# Nanobody mutations against UPF0102 protein BN582_00935

The nanobody covers a patch of UPF0102 protein BN582_00935 formed by one face of a helix, a neighbouring loop and strand, and the C-terminal tail. Leucine, isoleucine and phenylalanine side chains lie there among polar and charged ones.

Target sequence: MKSQAKGKLGECIARIYLRLHLYKILEKNFRTNTGEIDIIAKKGETIVFVEVKFRTNTEKGLPREAVNYRKQKHIQNTALCYLKYKNCMESDIRFDVIEILNFKITHIKNAF

Starting nanobody: EVQLVESGGGLVEAGGSLRLSCVASGLTSEIYVMAWFRQVPGQEREFVSHIKWSDGSTYYADSVKGRFTISRDNAKNAMYLQMNELKPDDTAVYYCAASTFRVESYTLPRSYQFWGQGTQVTVSS

Here is the predicted structure of the unmutated complex.
Amino acid sequence: MKSQAKGKLGECIARIYLRLHLYKILEKNFRTNTGEIDIIAKKGETIVFVEVKFRTNTEKGLPREAVNYRKQKHIQNTALCYLKYKNCMESDIRFDVIEILNFKITHIKNAF
Amino acid sequence: EVQLVESGGGLVEAGGSLRLSCVASGLTSEIYVMAWFRQVPGQEREFVSHIKWSDGSTYYADSVKGRFTISRDNAKNAMYLQMNELKPDDTAVYYCAASTFRVESYTLPRSYQFWGQGTQVTVSS
């Protein structure tokens, strides 16, 4: 319950951050049999698939964790499903990560 | 799923030529771009060249421009790399890669979802 609520809060914060930076939110929690994408947004003509990482870890000095390879593949496969579903296979796309740590938002563009 | 199989690697003297081939199979209608990368042990994969599958437009890394030519045969779902004026610095495992996405840059390995197993190219001095 509490970790699910933190995840929902992180996703909400990320959507607000994206809207403030002039992204249009297209979908939230887009799900297929291949996986789930936390946020699908648009900036200009580019469709942006966003993974949200909410960290409450206070371990200073640890390197920022990349999205692991298996998770990346699931997100990419799910993105392909979205593009086919919306008939926008010709759209430019990008995969981003938004990390939220101790109320600090870090937007990593082209994360994978 | 797309499967990629490279061939054509080998040993050649400096100044010589080789032609690499990559044959794609499976769900090849979804391919948007194909590329060659190369890797020396202990280093990251280096971009060599890419070709857009739909219109044949090409792009080359500066280090190979003028010496290497990428081409395609859509009927055979094949891509080729003609490598001329080979130098010892061209020694590497060459990988074929394919992307189904339209992304900002095709010079990065992460832009590609499908990879071959690689073919060794060795250029002796």

All structures and binding effects described here are computed, not measured in a laboratory. Numbering is sequential along each chain and follows no antibody scheme. Every mutation is in the nanobody, and each mutant is built on and compared with the incumbent, the best design so far.

1. What does Gln113Gly in CDR3 do? Predicted binding is greatly reduced. Gln113 hydrogen-bonds through its backbone to target Lys73, whereas the mutant cannot be placed reliably. Glycine keeps those backbone atoms, so the cause may be added flexibility at the base of the loop.

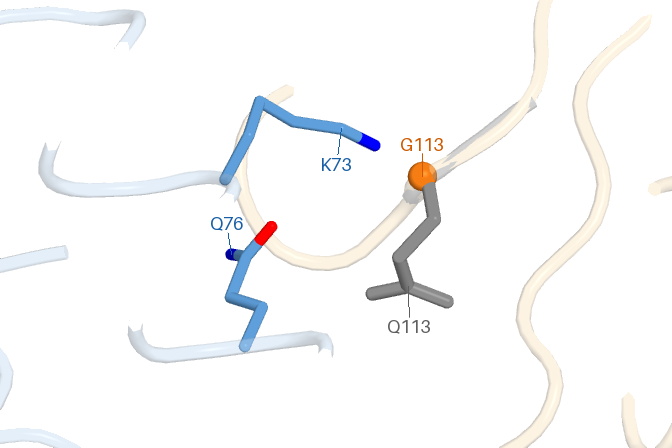
Gln113Gly overlaid on the earlier pose near target Lys73 and Gln76, with the old side chain gray, the new residue orange and target residues blue. Throughout, dashed lines are the polar contacts of just the one model drawn; the text goes by what most predictions agree on, which may be fewer bonds.

2. How does Glu30Val/Phe101Leu, spanning CDR1 and CDR3, fare? The modelled interface deteriorates sharply. Glu30 forms a salt bridge with target Lys84, and Phe101 rests against target Gln76, Leu80, Leu83, Ile93 and Phe95. With the charge and the ring both gone, no dependable arrangement emerges, and either loss could be responsible.

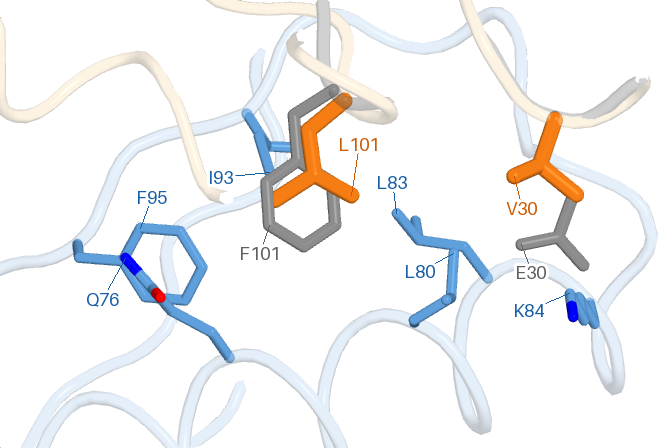
Glu30Val/Phe101Leu overlaid on the earlier pose, with target Gln76, Leu80, Leu83, Lys84, Ile93 and Phe95.

3. What follows from Tyr32Asn in CDR1? Predicted binding is essentially unchanged, and the starting design stays. Neither residue touches the target consistently, which may explain the tolerance. Elsewhere, binder Arg102 gains a salt bridge to target Asp92, without evident net benefit.

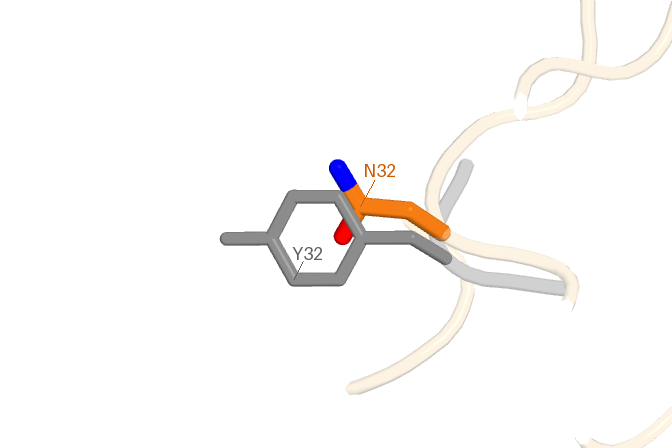
Tyr32Asn, with no target residue near enough to draw.

4. What is the effect of Phe101Glu? It is predicted to weaken binding severely. The ring's contacts with the helix and strand give way to an uncertain placement, probably because burying a carboxylate among hydrophobic side chains is costly.

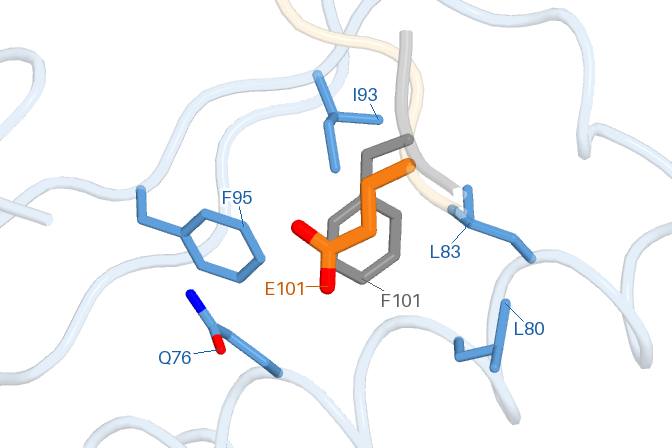
Phe101Glu overlaid on the earlier pose, with target Gln76, Leu80, Leu83, Ile93 and Phe95.

5. How does Phe101Tyr compare with the incumbent? Predicted binding is much reduced. Tyrosine keeps the ring that lies against the hydrophobic patch, yet the mutant finds no convincing fit. Its added hydroxyl may lack room or a hydrogen-bond partner.

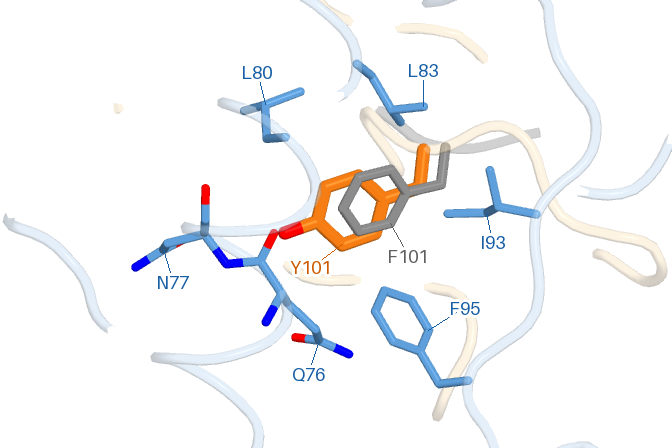
Phe101Tyr overlaid on the earlier pose, with target Gln76, Asn77, Leu80, Leu83, Ile93 and Phe95.

6. What does Val103Ile in CDR3 do? The modelled interface improves, and this mutant becomes the incumbent. Both residues lean on target Ile93. Since the partner is the same, isoleucine's extra carbon perhaps fills the space beside it more fully.

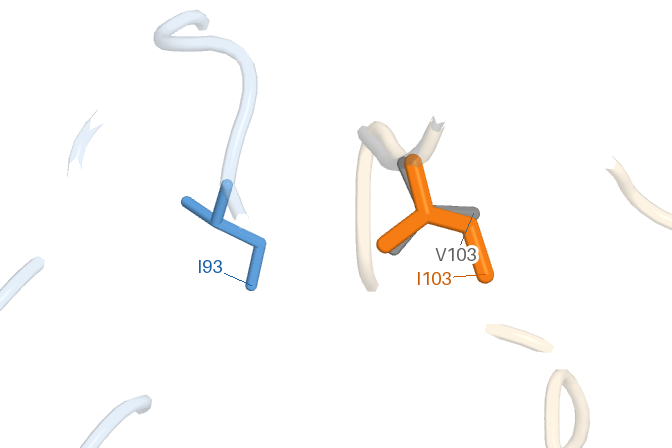
Val103Ile beside target Ile93.

7. What happens with Gln113Asp? Predicted binding is greatly reduced. The incumbent has the backbone hydrogen bond to target Lys73, but the mutant's position is unresolved. An acid near a lysine might seem attractive, yet aspartate, like glycine, may disfavor the backbone shape this contact needs.

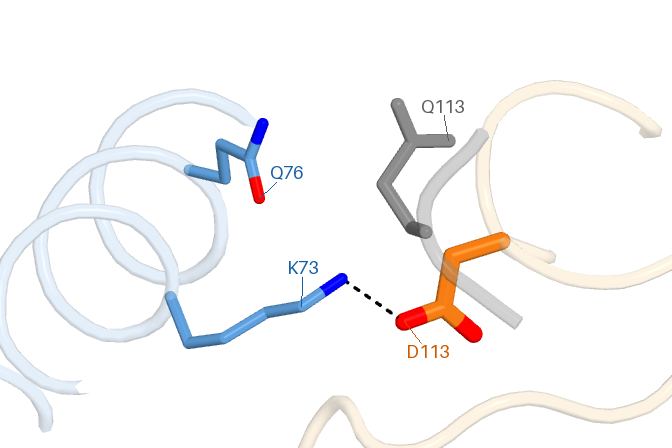
Gln113Asp near target Lys73 and Gln76.

8. How does Glu104Arg in CDR3 turn out? The modelled interface deteriorates badly. Glu104 only grazes target Asn110 in the incumbent, so its contacts do not explain why the mutant has no reliable placement. Reversed charge or greater bulk could be to blame.

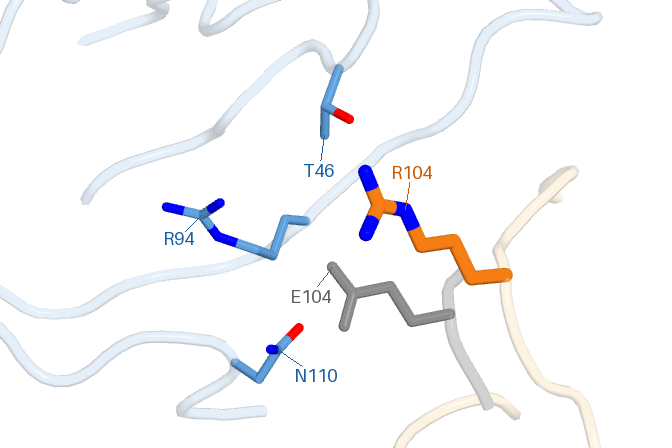
Glu104Arg with target Thr46, Arg94 and Asn110.

9. What comes of Arg102Lys/Glu104Phe in CDR3? The pair is predicted to weaken binding greatly. Arg102 lies against target Glu90, hydrogen-bonds to its backbone, forms a salt bridge with target Asp92 and pairs backbone to backbone with target Ile93. Glu104 merely brushes target Asn110. The mutant yields no trustworthy complex. Lysine may fail to reproduce arginine's hydrogen bonds, or losing Glu104 may matter, but the effects cannot be separated.

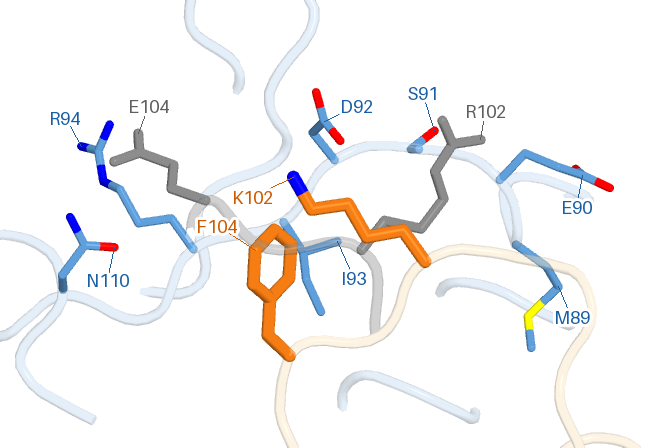
Arg102Lys/Glu104Phe with target Met89 through Arg94 and Asn110.

10. What is the effect of Ile103Arg? Predicted binding is improved, making this the incumbent. Arginine keeps the contact with target Ile93, reaches target Phe95, and hydrogen-bonds to target Asn110 and the backbone of target Phe112. Its hydrocarbon stem apparently does isoleucine's job while its polar tip engages the tail.

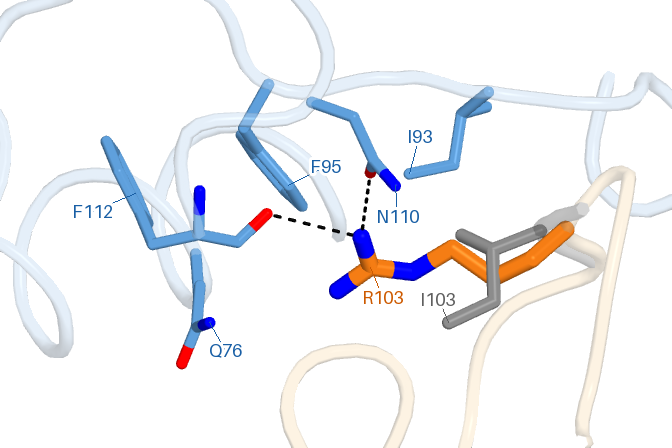
Ile103Arg with target Gln76, Ile93, Phe95, Asn110 and Phe112.

11. How does Phe101Val fare? The modelled interface deteriorates steeply. Phenylalanine spans the patch from target Leu80 and Leu83 to Ile93 and Phe95, while the valine mutant has no well-defined position. Valine is hydrophobic but probably too short to bridge helix and strand.

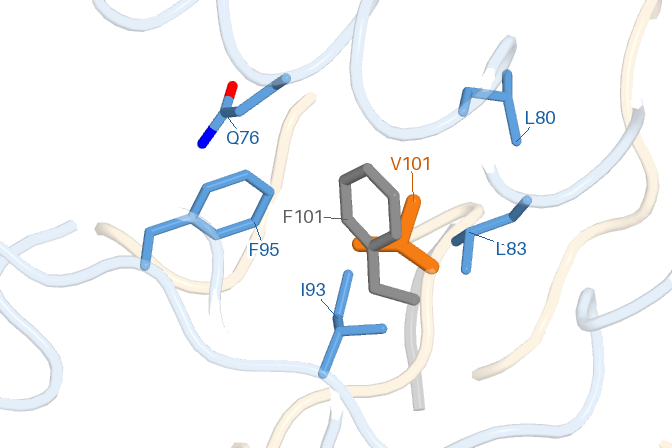
Phe101Val with target Gln76, Leu80, Leu83, Ile93 and Phe95.

12. What does Arg103Gln do? Predicted binding is sharply reduced. Glutamine still touches target Ile93 but loses the packing against target Phe95 and the hydrogen bonds to target Asn110 and Phe112. Polarity without arginine's reach or charge seems insufficient.

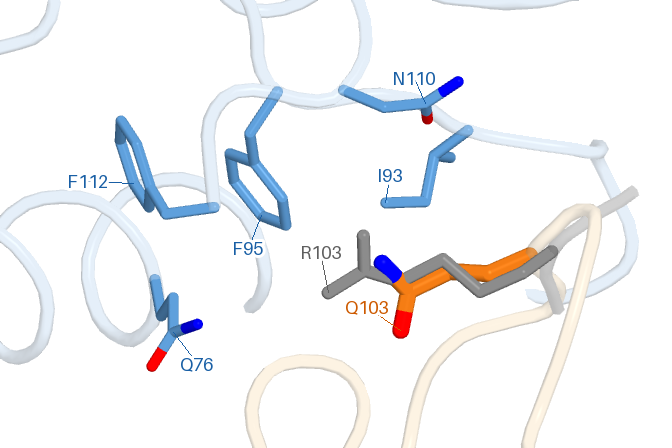
Arg103Gln with target Gln76, Ile93, Phe95, Asn110 and Phe112.

13. What happens to Phe101Tyr with Arg103 in place? It is again predicted to weaken binding severely. Phenylalanine holds the same hydrophobic contacts as before, and tyrosine again leaves the complex uncertain. The hydroxyl appears unwelcome whether binder position 103 is valine or arginine.

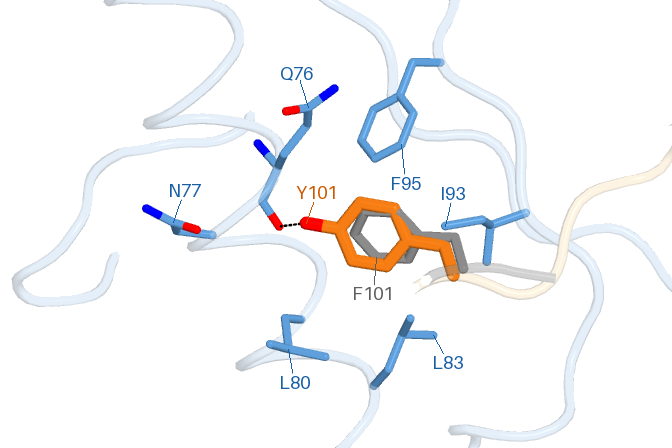
Phe101Tyr with target Gln76, Asn77, Leu80, Leu83, Ile93 and Phe95.

14. How does Glu30Asp/Thr100His, in CDR1 and CDR3, turn out? The modelled interface improves, and both mutations are carried forward. The shorter Asp30 preserves the salt bridge to target Lys84, while His100 settles against target Leu80, where threonine had no lasting contact. The new packing is a plausible cause, but neither mutation is tested alone.

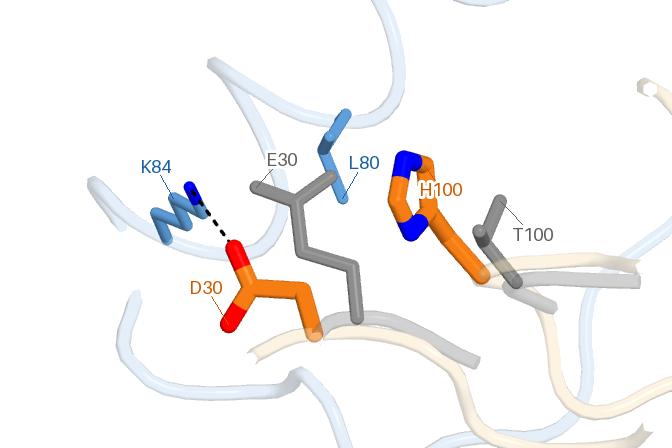
Glu30Asp/Thr100His with target Leu80 and Lys84.

15. What follows from Ser54Arg in CDR2? Predicted binding is about the same, so the incumbent stays. Serine has no regular partner on the target, whereas arginine forms a salt bridge with target Glu90. Such a pair may gain little because both charges give up favorable contact with water.

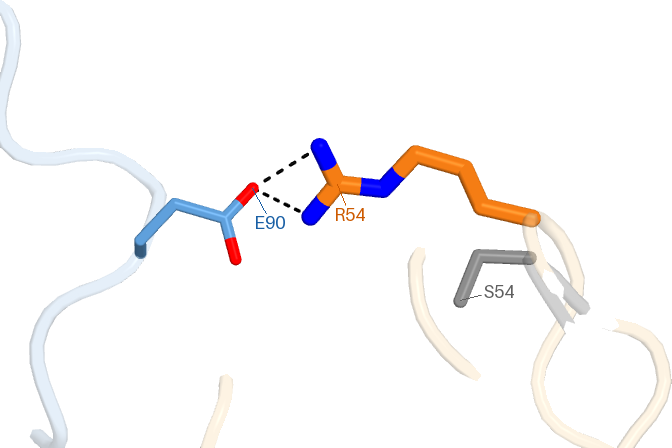
Ser54Arg beside target Glu90.

16. What is the effect of Ser111His in CDR3? Predicted binding is reduced. Neither residue stays in contact with the target, but binder Arg103 loses its hydrogen bond to target Asn110. The larger histidine may act indirectly by shifting the loop.

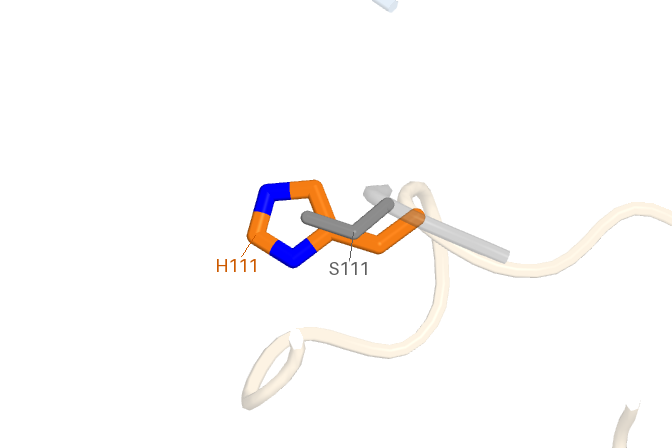
Ser111His, with no target residue near enough to draw.

The best design overall is mutant 14, which carries Glu30Asp/Thr100His/Val103Arg relative to the start. Its predicted binding is greatly improved over the starting nanobody's, although confidence in the modelled interface is moderate.

Final nanobody: EVQLVESGGGLVEAGGSLRLSCVASGLTSDIYVMAWFRQVPGQEREFVSHIKWSDGSTYYADSVKGRFTISRDNAKNAMYLQMNELKPDDTAVYYCAASHFRRESYTLPRSYQFWGQGTQVTVSS

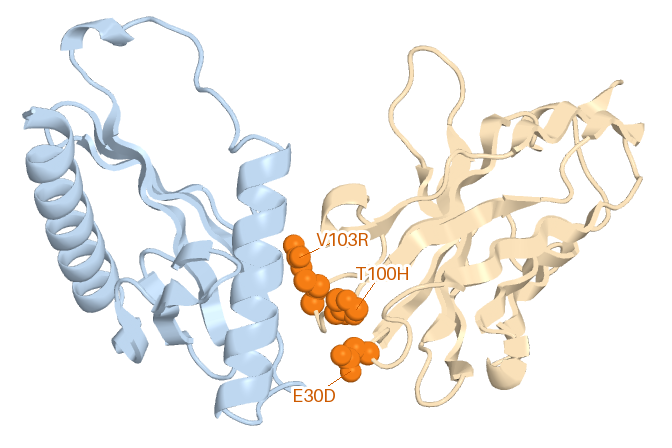
The whole final complex, with the target pale blue, the binder pale orange and side chains that differ from the start as orange spheres.

Against this target, the predictions favor an interface carried mainly by CDR3. Binder position 101 calls for phenylalanine on the hydrophobic patch between helix and strand, since valine, glutamate and even tyrosine fare far worse. At 103, arginine is the best residue tried, seemingly because it combines packing with hydrogen bonds to the target's tail. Between them, Arg102 engages target Glu90 through Ile93, though its contribution is never isolated.

Around this core, the favored design has an acid at 30 facing target Lys84 and a histidine at 100 against target Leu80. Binder Arg110 meets the tail, while Gln113 and framework Glu1 engage target Lys73. The predictions argue against glycine or aspartate at 113, arginine at 104, glutamine at 103 and histidine at 111. They also suggest that an extra salt bridge need not help, and that a side chain with little target contact is not always free to change.